# Fitting a nanobody to the helical face of a DUF4326 protein

An aspartate sits in the middle of a helical face of the DUF4326 domain-containing protein, a charged residue beside a largely nonpolar patch. The nanobody variants below approach this face with their three binding loops, CDR1, CDR2 and CDR3. All structures and effects on binding come from computation rather than experiment.

Target sequence: MNEIKVVNKHHKVGLSARHFYIGRPSTLGNPFEITHLVDRDDVIAAYKPWLKRKLQEGDKSVAAELDRIANMVMDNTGEPVYLVCYCAPKPCHGDVIKELILSAIAGSQGA

Starting nanobody: EVQLLESGGGEVQPGGSLRLSCAASGFKFQLATMSWYRQAPGKQREWVSVIFVFIPTKYAESVKGRFTISRDNAKNTLYLQMSSLRAEDTAVYYCAKERPYGGKYEPDYWGQGTLVTVKP

Predicted structure:
Amino acid sequence: MNEIKVVNKHHKVGLSARHFYIGRPSTLGNPFEITHLVDRDDVIAAYKPWLKRKLQEGDKSVAAELDRIANMVMDNTGEPVYLVCYCAPKPCHGDVIKELILSAIAGSQGA
Amino acid sequence: EVQLLESGGGEVQPGGSLRLSCAASGFKFQLATMSWYRQAPGKQREWVSVIFVFIPTKYAESVKGRFTISRDNAKNTLYLQMSSLRAEDTAVYYCAKERPYGGKYEPDYWGQGTLVTVKP
Repeated sequence: MNEIKVVNKHHKVGLSARHFYIGRPSTLGNPFEITHLVDRDDVIAAYKPWLKRKLQEGDKSVAAELDRIANMVMDNTGEPVYLVCYCAPKPCHGDVIKELILSAIAGSQGA
Repeated sequence: EVQLLESGGGEVQPGGSLRLSCAASGFKFQLATMSWYRQAPGKQREWVSVIFVFIPTKYAESVKGRFTISRDNAKNTLYLQMSSLRAEDTAVYYCAKERPYGGKYEPDYWGQGTLVTVKP
């Protein structure tokens, strides 16, 4: 299993097939914005149930992007997979995506 | 290398049941989107059902309620349980591995097929 890294787009990140942009606009972008009344923890907390709902509704674009990430995490290259955002090293929705991928790999399909 | 081997085809009477199997190797089966297709004589290959990793299974309207797709990740095996079979279900059935492509899916590997004949 290859490593998953959340990296900041402003920090000399590569632009390879192993780099997945997860900011706005993108399939996995967090639709919840930080404001004066809504902080980073709030938007991350909102993202997790939002992502779960997209999957329960059968959103093929979200599923296909997650499938692409998961397959690269499990290829035999030994190369990391990068989730590219604007917030690293601060916590972000990329951590939710990473957790979901690792859970799917470790737990198999479930029912 | 990716290999898909279908089995379980045969002759059945209308209203009968069959279970098809697809033994898979050469890839991480538990992380693969897998599907069944069929091709009746003189017709184009058509999609039957798909089982995903992250989203619910789907069925072609013509088989919904009669066919059930499933998988056993420990045995690297895909299944299609077919019941209430009809003459129009007569076809060669293929399993396929789907790859994610441009926000959707497309088959990239196929099995050899297994023949299902529903006698009139």

Residues are numbered sequentially along each chain, not by an antibody scheme. The central aspartate, target Asp67, accepts hydrogen bonds from binder Thr33 and Tyr105. On one side, CDR1 rests against target Met74; on the other, CDR2 reaches target Leu55 and Gly58. Each mutant is made from, and compared with, the template, meaning the best design so far.

## The CDR1 contact with target Met74

The first mutation is L31V in CDR1, where the leucine lies against target Met74 and Ile105. Predicted binding is improved, and this mutant becomes the template. Val31 keeps Met74 but trades Ile105 for Ala70 and Asn71, while binder Gln30 gains target Met74 and binder Phe54 gains target Leu100. The shorter nonpolar side chain probably lets the loop settle closer to the helix carrying Asp67.

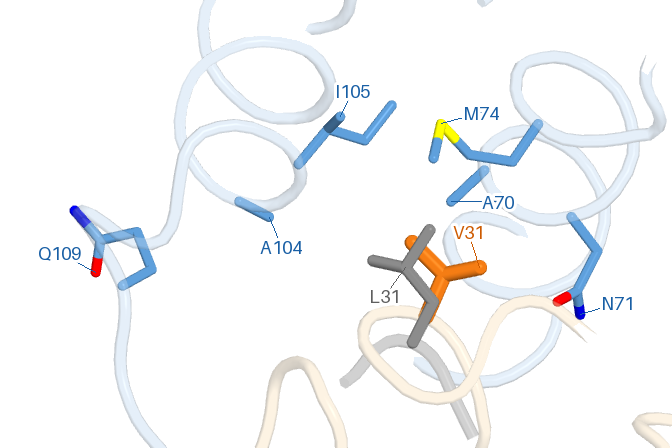
L31V near target Ala70, Asn71, Met74 and Ile105, with the old side chain gray, the new one orange and target residues blue. Throughout, dashed lines are the polar contacts of just the one model drawn; the discussion ignores those that don't recur across predictions.

## CDR3 and CDR2 along the central helix

G103S adds a small polar side chain to a CDR3 glycine that only grazes target Lys60, Ser61 and Ala64. Predicted binding is greatly reduced. Ser103 finds no lasting partner, and the nanobody shifts toward target Ile105 and Gln109, losing the hydrogen bond from its Thr33 to Asp67. The glycine's sparse contacts do not explain so large an effect.

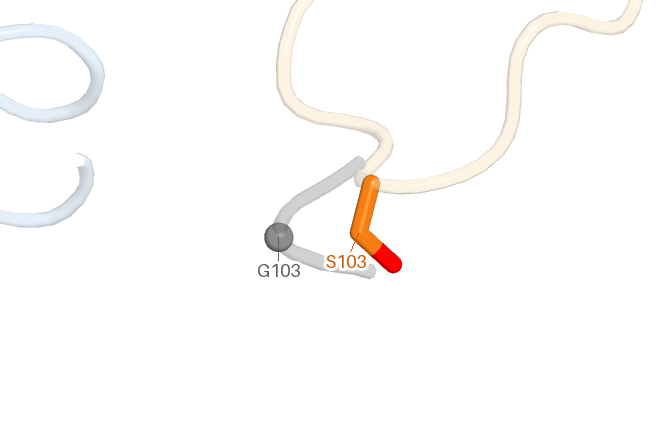
G103S, with the template laid onto the mutant's pose and no target residue near enough to draw.

The next mutant combines V53K and Y105T. Binder Val53 hardly reaches Asp67, whereas Tyr105 lies over target Ala63, Ala64 and Asp67, hydrogen bonding to the alanine backbones and to the aspartate. The pair sharply reduces predicted binding, and no reliable complex emerges. Threonine is probably too short to replace the tyrosine, although the lysine may share the blame.

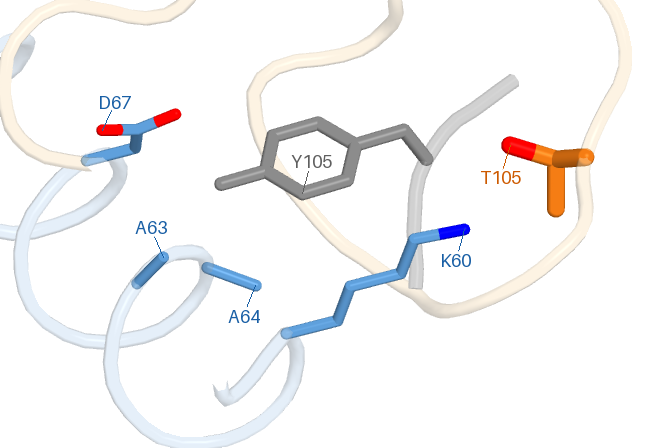
Y105T laid onto the template's pose, beside target Ala63, Ala64 and Asp67.

## The outer edges of CDR1 and CDR2

K28R and Q30H alter CDR1 residues that both lean on target Met74. Together they reduce predicted binding. Arg28 keeps that contact and adds hydrogen bonds to the Met74 backbone and target Asn76, but His30 only brushes the surface, and binder Val31 loses target Ala70. The lost packing may outweigh the new polar contacts, though the mutations cannot be judged separately.

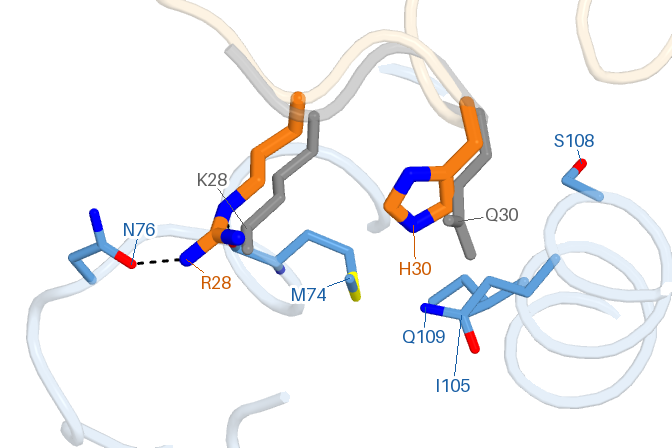
K28R and Q30H near target Met74, Asn76 and Ile105.

In CDR2, I55L replaces an isoleucine nestled among target Leu55, Gly58, Lys60 and Ala63. Predicted binding is reduced. The binder's new leucine touches the same residues, and the backbone of its Val31 even gains a hydrogen bond to target Asn71. These contacts do not account for the loss; isoleucine's branching near the backbone may simply fit better.

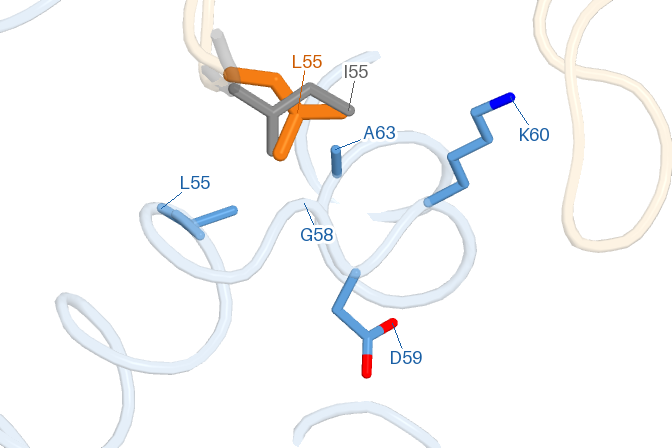
Binder mutation I55L among target Leu55, Gly58, Lys60 and Ala63.

## Around target Asp67 and Asn71

Y105R puts arginine in place of the tyrosine that spans target Ala63, Ala64 and Asp67. The result is a large reduction in predicted binding, with no dependable placement of the nanobody. A positive charge might seem suited to an aspartate, but a flexible arginine probably cannot reproduce the flat packing and hydrogen bonding of tyrosine.

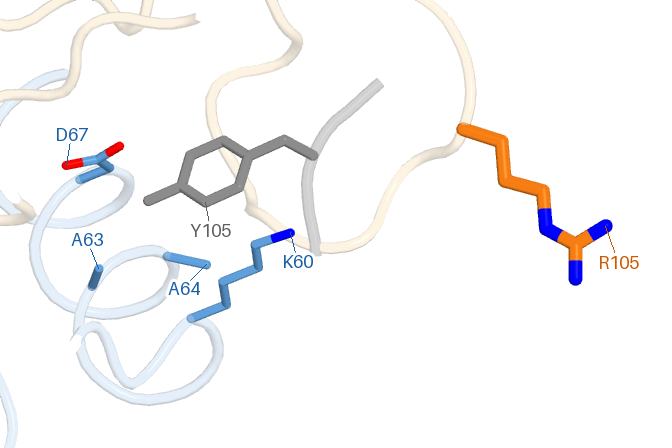
Y105R superimposed on the template's pose, with target Ala63, Ala64 and Asp67.

F54E and Y105F change two aromatic residues at once. Binder Phe54 sits among target Leu55, Leu66, Asp67, Ala70, Leu100, Ile101 and Ala104, while Tyr105 bonds to the central helix. Here too, predicted binding is greatly reduced. The nanobody adopts a different pose, with Glu54 against target Phe32 and Ala46 and salt-bridged to Arg53, and Phe105 against target Leu37 and Val38. A carboxylate in a greasy pocket and the loss of the tyrosine hydroxyl could each disfavor the original site.

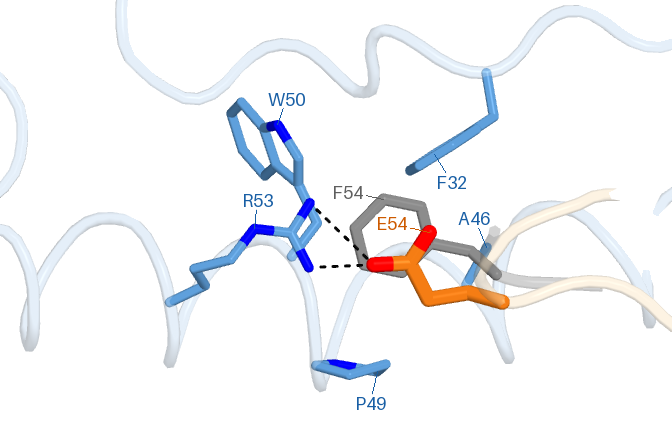
F54E near target Phe32, Ala46 and Arg53, with the template laid onto the mutant's pose.

T33I exchanges the CDR1 threonine that hydrogen bonds to Asp67 for isoleucine. This alone reduces predicted binding severely, leaving the complex uncertain. Isoleucine is larger and has no hydroxyl, so it probably crowds the aspartate while depriving it of a partner.

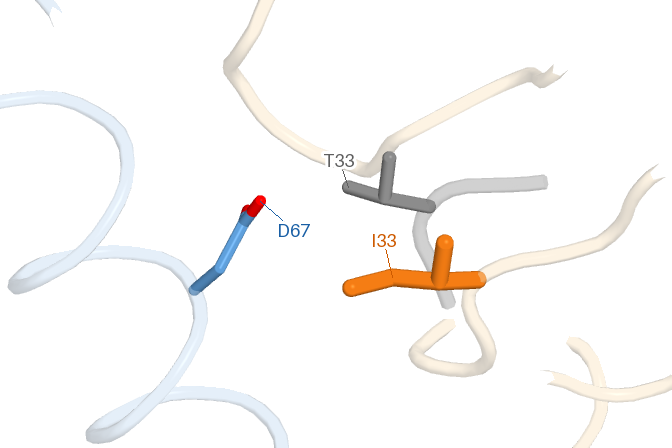
T33I beside target Asp67.

V31Q returns to the valine that meets target Ala70, Asn71 and Met74. Predicted binding is much reduced, and the mutant has no well-defined pose. Glutamine is both longer and more polar than valine. Taken with the earlier leucine, it suggests that this position prefers a compact nonpolar group.

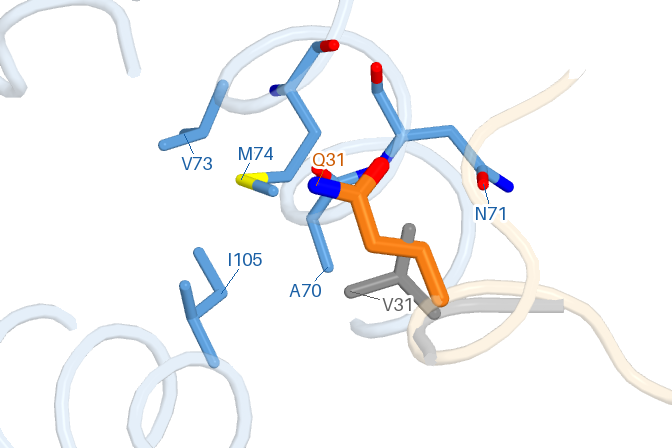
V31Q placed on the template's pose, near target Ala70, Asn71 and Met74.

## The CDR3 turn near target Ser61

G103D and K104G change neighbors in CDR3. The glycine lightly touches target Lys60, Ser61 and Ala64, and the lysine just reaches Ala64. With this pair, predicted binding is improved, and both mutations join L31V in the template. Asp103 rests on Ser61, and their backbones form a hydrogen bond, while Gly104 makes little contact. The backbone of binder Gly102 also bonds to target Arg68, though Phe54 loses target Leu100.

Moving the glycine along by one position may let the turn present its backbone more favorably. Position 103 evidently need not be glycine, despite the serine result, but the gain cannot be assigned to either mutation alone.

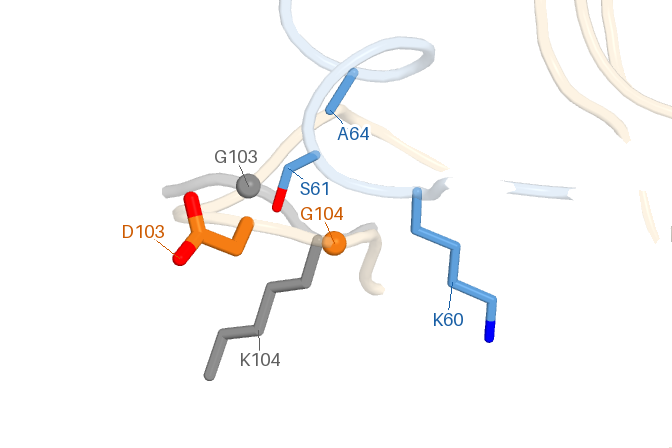
G103D and K104G beside target Lys60, Ser61 and Ala64.

## The CDR2 tip and neighboring CDR3 contacts

F54V shrinks the residue lodged among target Leu55, Leu66, Asp67, Ala70, Ile101 and Ala104, while G102W enlarges the glycine bonded to target Arg68. Predicted binding is strongly reduced, and no convincing arrangement is found. Valine may leave the pocket underfilled, tryptophan may distort the turn, or both.

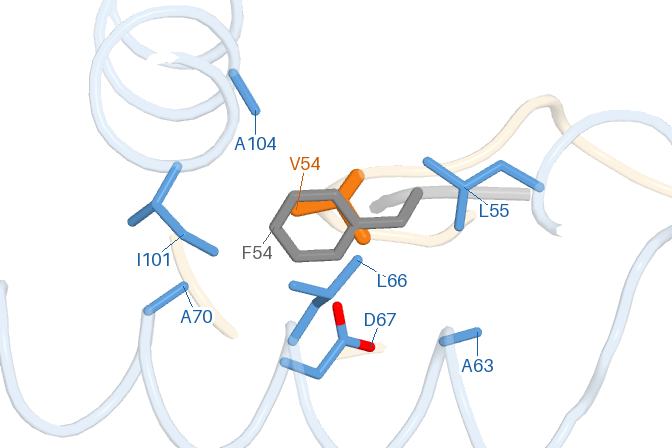
F54V among target Leu55, Leu66, Ala70, Ile101 and Ala104.

I55Y brings an aromatic ring to the binder position that contacts target Leu55, Gly58, Lys60 and Ala63. A steep reduction in predicted binding follows. With no trustworthy pose to inspect, a reasonable inference is that tyrosine is too bulky for a site where even leucine does less well.

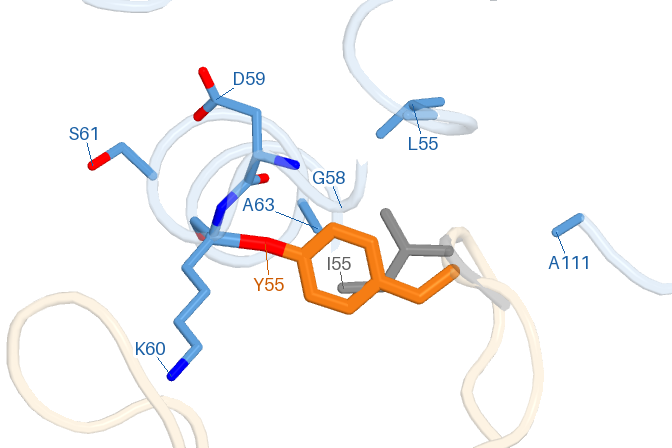
Binder mutation I55Y near target Leu55, Gly58, Lys60 and Ala63.

I55N makes that same position polar, and its companion Y105W enlarges the ring lying over target Ala63, Ala64 and Asp67. The combination greatly reduces predicted binding, and the nanobody cannot be placed with confidence. Asparagine probably gives up nonpolar packing, and tryptophan lacks the tyrosine hydroxyl, but their separate effects are unknown.

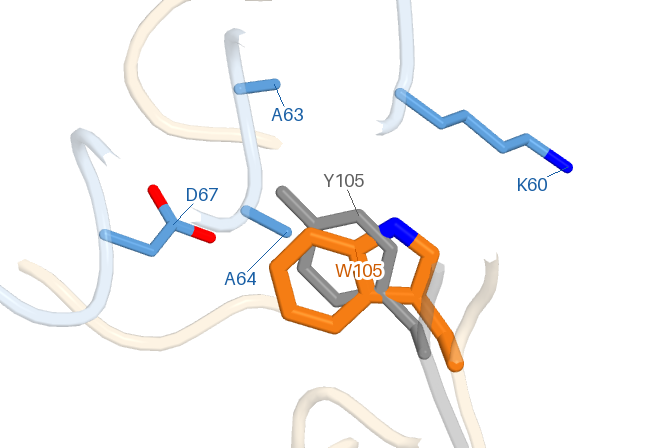
Y105W overlaid on the template's pose, with target Ala63, Ala64 and Asp67.

I55L is now made in the template with the altered CDR3 turn, where the isoleucine still meets target Leu55, Gly58, Lys60 and Ala63. Once again, predicted binding is reduced. Leucine keeps those neighbors, and binder Gln30 gains a hydrogen bond to the backbone of target Ile105. However, Thr33 loses its bond to Asp67, and binder Lys58 approaches the like charge of target Lys60. A small difference in shape may thus be felt across the interface.

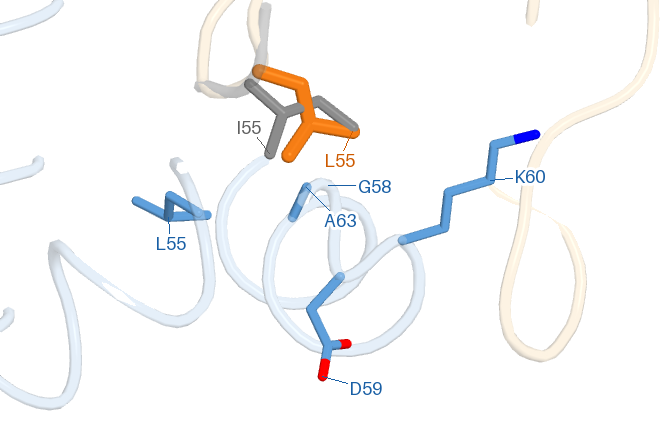
Binder mutation I55L beside target Leu55, Gly58, Asp59, Lys60 and Ala63.

F52R replaces a CDR2 phenylalanine that makes only glancing contact with target Lys60. Predicted binding is reduced by a wide margin, and the binding mode is unresolved. Arginine may be repelled by the lysine, or the ring may support the loop's shape in a way that target contacts do not reveal.

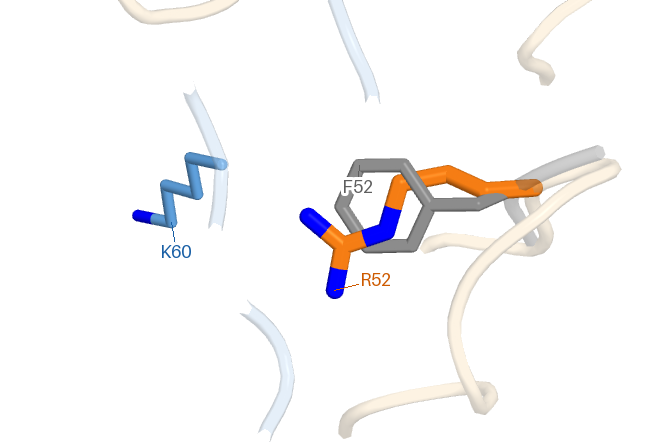
F52R beside target Lys60.

F52L puts leucine at that position near Lys60, together with Y101W at a CDR3 tyrosine that skims target Arg68. Predicted binding is again greatly reduced, with no credible pose. The faint original contacts offer little explanation. Leucine adds no charge, so a structural role for Phe52 would fit both of its mutants, although Trp101 could be responsible here.

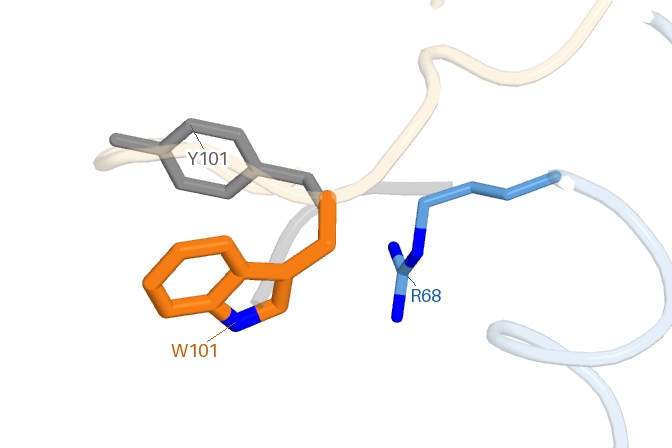
Y101W laid onto the template's pose, next to target Arg68.

## The whole interface

The best design of the series carries L31V, G103D and K104G. Its predicted binding is greatly improved over the start, and its interface is modelled with moderate confidence.

Final nanobody: EVQLLESGGGEVQPGGSLRLSCAASGFKFQVATMSWYRQAPGKQREWVSVIFVFIPTKYAESVKGRFTISRDNAKNTLYLQMSSLRAEDTAVYYCAKERPYGDGYEPDYWGQGTLVTVKP

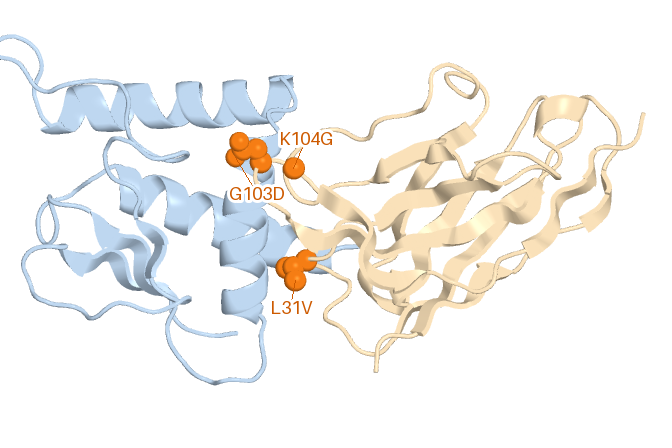
The final complex, with the target pale blue, the binder pale orange and the side chains that differ from the start as orange spheres.

The predictions favor a binder that meets target Asp67 with neutral hydrogen bond donors, Thr33 and Tyr105, and covers the surrounding surface with closely fitted nonpolar groups. Binder Phe54 supplies a ring for the pocket between the helices, Ile55 suits the edge near target Gly58 better than leucine or tyrosine, and a compact Val31 suits the surface beside target Met74. In CDR3, Pro100 lies along the central helix, and the Gly102, Asp103, Gly104 turn offers backbone hydrogen bonds to target Arg68 and Ser61.

The predictions disfavor a nonpolar replacement for binder Thr33, arginine at position 52 or 105, a long polar residue at 31 and extra bulk at 55. They also counsel care with lightly contacting loop residues such as Phe52, and suggest that extra hydrogen bonds at the rim are not worth a loss of close packing.